Scientist: The target is the putative HTH-type transcriptional regulator YybR from Actinomycetes: MADTTAQGLNVKARRYTGPVSEKQAGEQLWDVMLATCPSRSALVTIANKWTVLVVNSLQDGPQRFGDLRGEVGGISAKVLTEQLRALEREGIVARQSYAESPPRVEYELTELGRGLVGPMVSLRTWVEANFADIQQHRQTFDAQD

The starting design is a minibinder of 68 residues: PSEEDLEELRRLLEAYQRMLEMFEEFKANAKGSGLSQEEIEDELWEYFEVIPDLKEAIGEVIERIRAQ

Where do the two meet?

Colleague: The site includes the target's strands and connecting loop from Arg95 to Tyr107, along with a neighbouring, mostly helical patch containing Arg64, Phe65, Arg69 and Thr81. The binder lays its second helix across this surface, while Met19 and Met22 of its first helix reach the loop. All the structures and changes in binding here are computed predictions, not laboratory measurements. Each step makes a substitution in the baseline, the best design so far.

Scientist: In the binder's second helix, Glu41 forms a salt bridge with target Arg69. What does E41Y do?

Colleague: The variant is expected to bind about as well as the start, which remains the baseline. The tyrosine finds no lasting partner on the target, so this particular salt bridge seems dispensable.

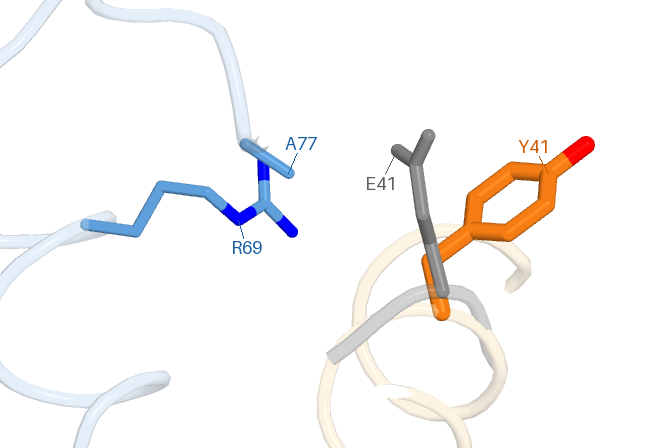
E41Y is shown near target Arg69 and Ala77, with the old side chain gray, the new one orange and target residues blue. Dashes in these pictures mark polar contacts in a single prediction; the text goes by what most predictions agree on, which may be fewer bonds.

Scientist: Further along that helix, Glu49 pairs with target Arg85 and Arg95 and rests against Val105. How does E49I fare?

Colleague: It is expected to be a stronger binder, and it becomes the baseline. The isoleucine gives up the salt bridges and nestles against target Phe65, Arg95 and Val105. Binder Glu46 also trades contact with target Arg104 for Phe65. Despite the nearby arginines, this spot probably prefers a hydrophobic side chain that can cover the phenylalanine and valine.

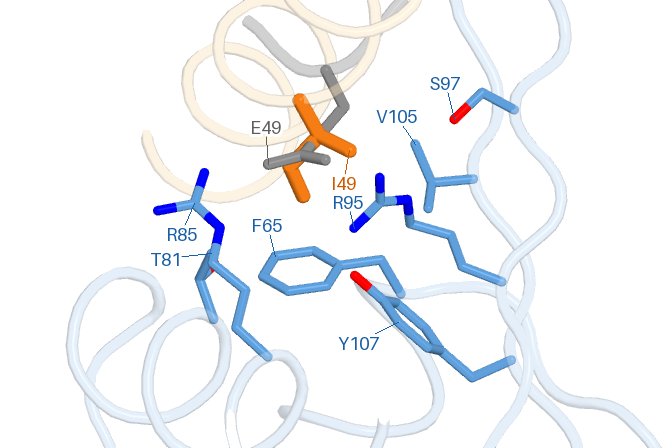
E49I is shown among target Phe65, Thr81, Arg85, Arg95 and Val105.

Scientist: Its neighbour in the binder, Phe48, has no consistent contact with the target. What about F48D?

Colleague: A weaker binder is expected, so Phe48 stays. The aspartate doesn't engage the target either, and binder Glu46 loses its contact with target Phe65. The effect is presumably indirect: aspartate is a poor helix former and may unsettle the helix that carries most of the interface.

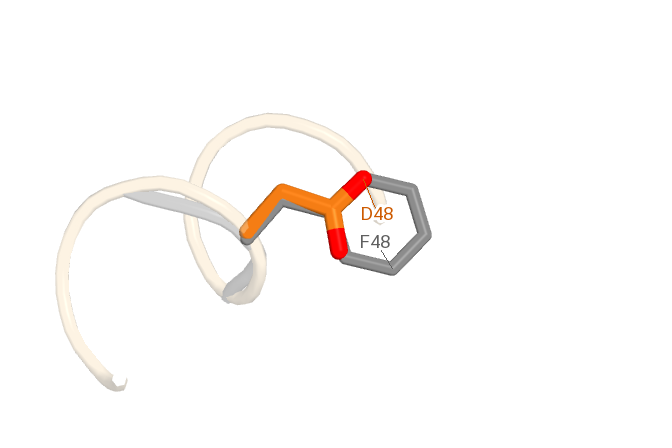
F48D is shown with the old binder laid onto the new pose and no target residue close enough to draw.

Scientist: Binder Ile49 touches target Phe65, Arg95 and Val105. What happens with its isomer, in I49L?

Colleague: Predicted binding is essentially unchanged, and the baseline keeps isoleucine. Leucine still meets target Phe65 and Val105, though not Arg95. That suggests hydrophobic character matters more here than where the side chain branches.

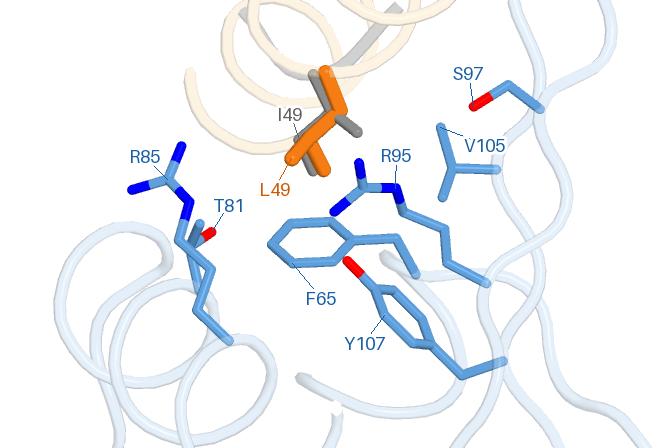
I49L is shown with nearby target residues, including Phe65, Arg95 and Val105.

Scientist: Binder Val50 sits against Ala99 and Pro103 of the target's loop. What comes of V50W?

Colleague: This one is expected to be a much weaker binder and is set aside. No reliable bound arrangement emerges, so there are no new contacts to describe. A likely explanation is that the space against the loop fits a valine but cannot hold tryptophan's double ring.

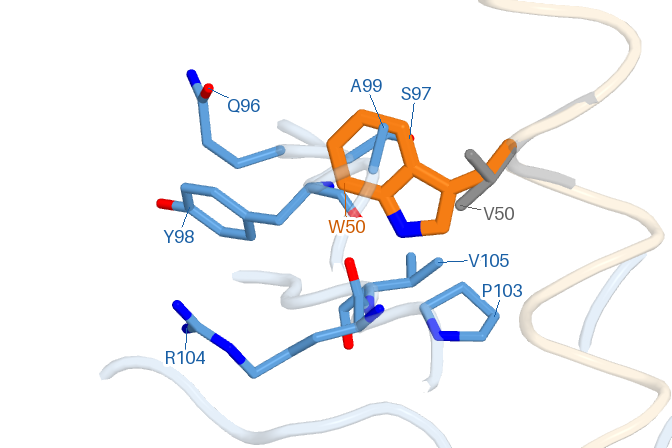
V50W is laid onto the earlier design's pose, beside target Tyr98, Ala99, Pro103 and Val105.

Scientist: A helical turn later, binder Asp53 makes a salt bridge with target Arg95, and both touches and hydrogen bonds to Ser97. How does D53Q compare?

Colleague: Far weaker binding is expected, so the aspartate remains. The variant cannot be placed on the target with any certainty. Glutamine is both neutral and longer, and either difference could disrupt those polar contacts.

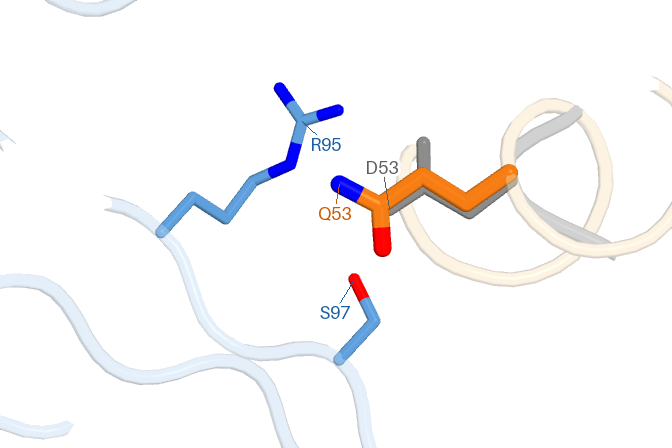
D53Q is laid onto the earlier design's pose, next to target Arg95 and Ser97.

Scientist: And D53E, replacing the same aspartate between target Arg95 and Ser97?

Colleague: It too is expected to be a much weaker binder, with no dependable pose, and the baseline stands. Since glutamate keeps the charge, charge alone appears insufficient. Both replacements add a carbon, which suggests that aspartate's short reach is what positions its carboxylate for both partners.

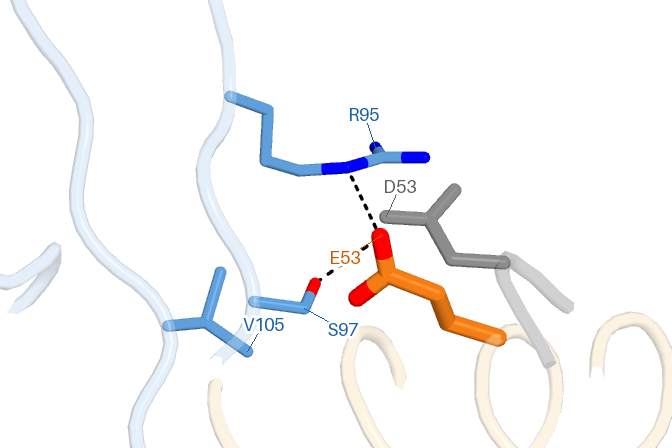
D53E is shown with target Arg95, Ser97 and Val105.

Scientist: Back at binder Phe48, which has no regular partner on the target, what does F48E give?

Colleague: A binder expected to be on a par with the baseline, so it isn't carried forward. The glutamate also makes no lasting contact. This argues against negative charge as the trouble with aspartate here, and it fits the helix explanation, since glutamate sits comfortably in helices.

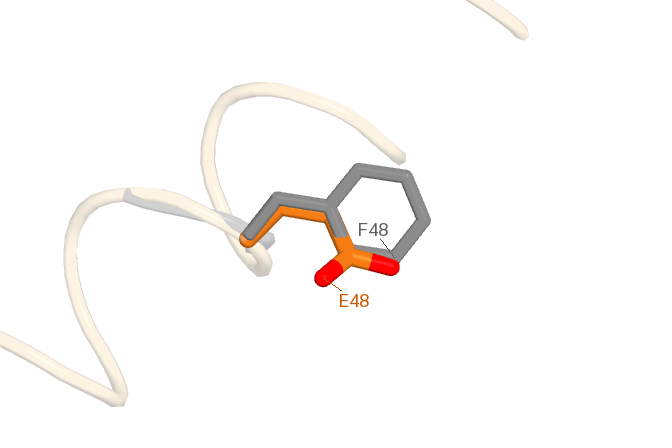
F48E is shown with no target residue near enough to draw.

Scientist: Leu54, also in the binder's second helix, leans on target Ala99. What is the prediction for L54E?

Colleague: A far weaker binder, so leucine is retained. The modelled complex is too uncertain to read contacts from. Alanine's methyl group offers nothing to a carboxylate, so the substitution probably removes hydrophobic packing and puts a charge where it is poorly compensated.

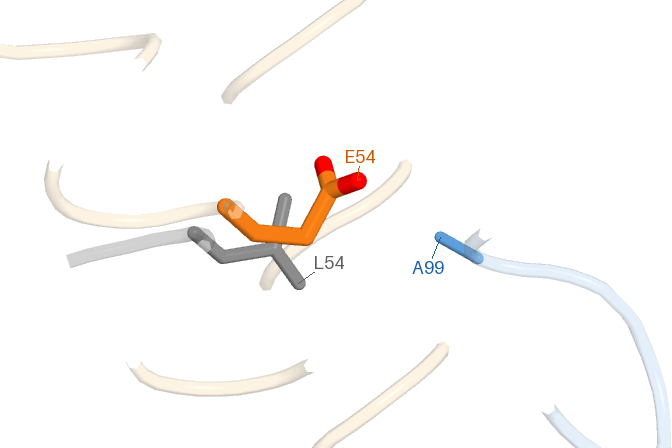
L54E is shown beside target Ala99.

Scientist: Binder Trp45 spans Phe65, Ala77, Lys78 and Thr81 on the target's helices. What happens with W45A?

Colleague: The variant is expected to be a stronger binder and takes over as the baseline, with Ile49 still in place. The alanine touches only target Phe65, so the contacts don't explain the gain. Perhaps the bulky ring hinders the seating of the helix, or alanine's strong helical preference helps.

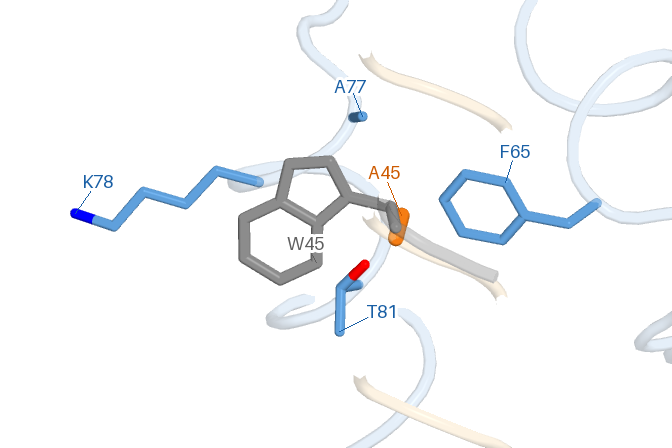
W45A is shown with target Phe65, Ala77, Lys78 and Thr81.

Scientist: Glu43, on the same binder helix, only grazes target Pro102. What about E43Q?

Colleague: Stronger binding is expected, and Gln43 joins Ala45 and Ile49 in the baseline. The glutamine brushes that proline just as lightly, so no new contact accounts for it. Removing a charge from this very acidic stretch of the binder might ease repulsion within the helix.

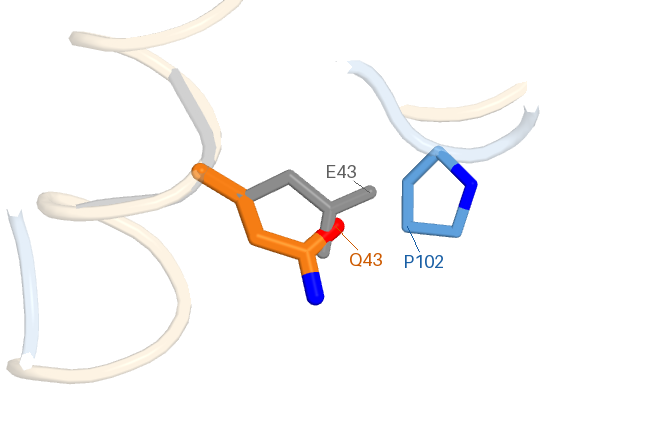
E43Q is shown near target Pro102, with the old binder laid onto the new pose.

Scientist: F48K puts a positive charge at binder Phe48, which still has no stable target contact. How does that step go?

Colleague: It is expected to be neither a stronger nor a weaker binder, and the baseline is unchanged. Lysine picks up no steady contact. With glutamate and lysine both tolerated, this position seems to care more about helix compatibility than about charge.

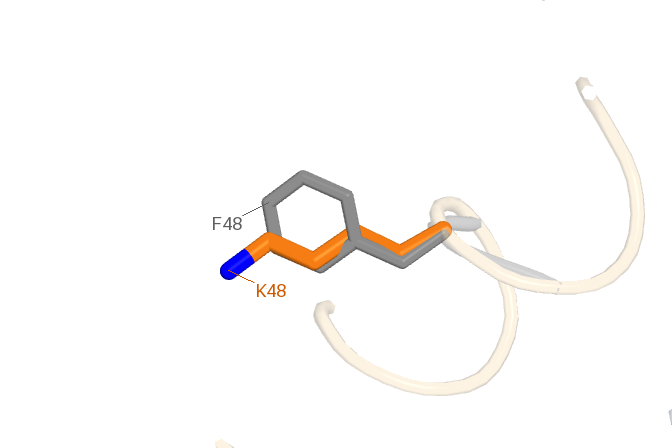
F48K is shown with no target residue within drawing distance.

Scientist: In the binder's first helix, Met22 lies against target Ser101. What does M22A do?

Colleague: Expected binding stays about level, so methionine is kept. The alanine loses hold of the target, while binder Asp53 gains contact with target Lys12 and binder Glu56 forms a salt bridge to that lysine. Either the methionine contributes little or those contacts make up for it.

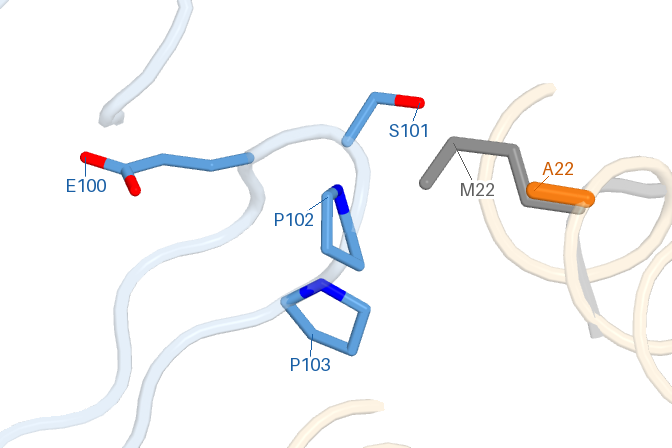
M22A is shown beside target Glu100, Ser101, Pro102 and Pro103.

Scientist: Binder Glu46 contacts target Arg64, Phe65, Arg104 and Val105, with a salt bridge to Arg64 and a hydrogen bond to the backbone of Val105. How does E46W turn out?

Colleague: It is expected to be a much weaker binder and is dropped. No trustworthy pose is predicted. Tryptophan cannot reproduce a carboxylate's charge pairing or accept hydrogen bonds as it does, and its bulk may also crowd the target's strand.

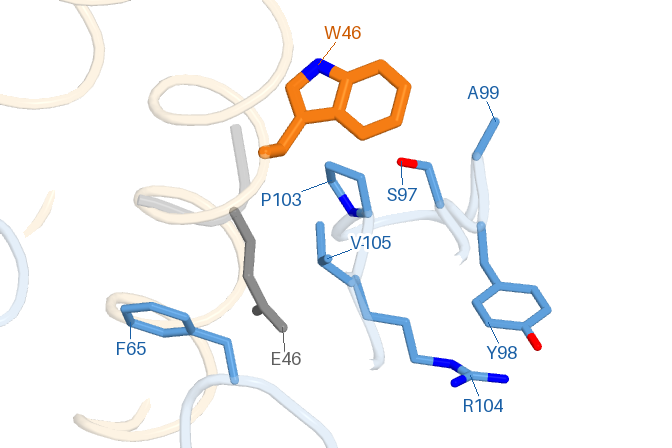
E46W is shown among target Phe65, Pro103, Arg104 and Val105.

Scientist: Glu60 lies late in the binder's second helix, without a persistent target contact. What about E60Y?

Colleague: Comparable binding is expected, and Glu60 stays. The tyrosine doesn't settle on the target either, so the position probably lies outside the working interface.

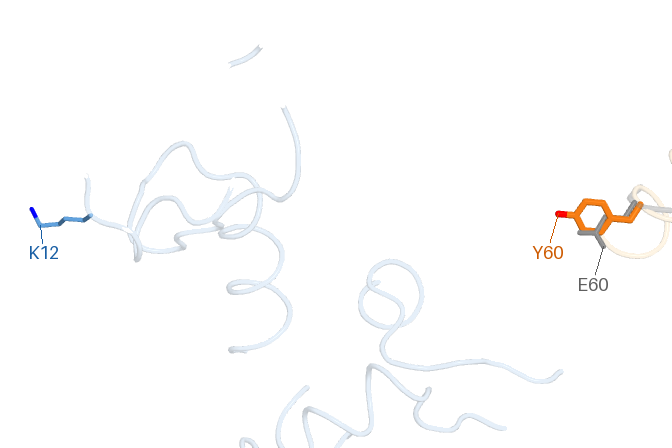
E60Y is shown with target Lys12.

Scientist: Binder Asp42 rests on target Gly66 and Arg69 and forms a salt bridge with that arginine. What follows from D42T?

Colleague: The variant is expected to be a weaker binder, so the baseline keeps aspartate. Threonine touches target Phe65 and hydrogen bonds to Arg69. Binder Glu38 also gains a backbone hydrogen bond with that arginine, and binder Ile49 reaches target Thr81. These additions apparently don't repay the loss of the charge pair and the fit against the glycine.

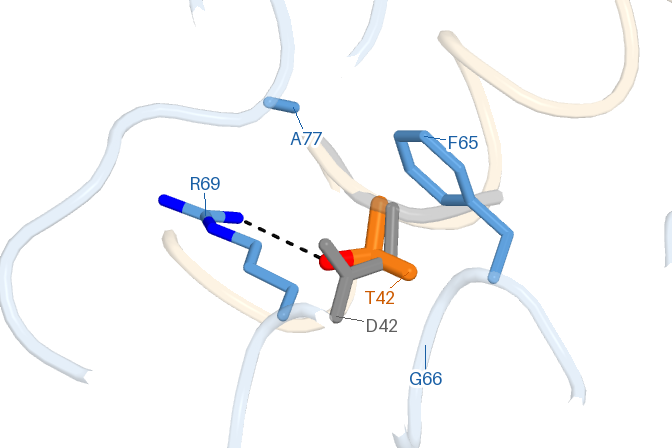
D42T is shown with target Phe65, Gly66, Arg69 and Ala77.

Scientist: Which design comes out best overall?

Colleague: The one carrying E43Q, W45A and E49I. Its interface is confidently predicted, and it is expected to be a much stronger binder than the start. Its sequence is: PSEEDLEELRRLLEAYQRMLEMFEEFKANAKGSGLSQEEIEDQLAEYFIVIPDLKEAIGEVIERIRAQ

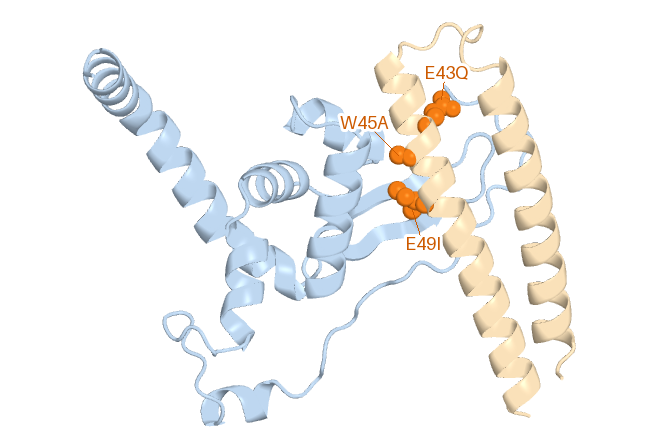
The whole final complex is shown with the target pale blue, the binder pale orange and the side chains that differ from the start as orange spheres.

Scientist: So what does this target want from a binder?

Colleague: The predictions favor a helix with precisely placed acids and modestly sized hydrophobic side chains. Binder Asp42 pairs with target Arg69, binder Glu46 with target Arg64 and the Val105 backbone, and binder Asp53 with target Arg95 and Ser97. For packing, they favor isoleucine or leucine at binder position 49, over target Phe65 and Val105, and binder Val50 and Leu54 against the target's loop around Ala99. They also prefer alanine to tryptophan at binder position 45 and glutamine to glutamate at 43, for less certain reasons.

Binder positions 22, 41 and 60 tolerate the substitutions tried, as does 48 apart from aspartate. The predictions count against threonine at 42, and most heavily against tryptophan at 46 or 50, glutamate at 54, and a longer side chain at 53, even one that keeps the charge.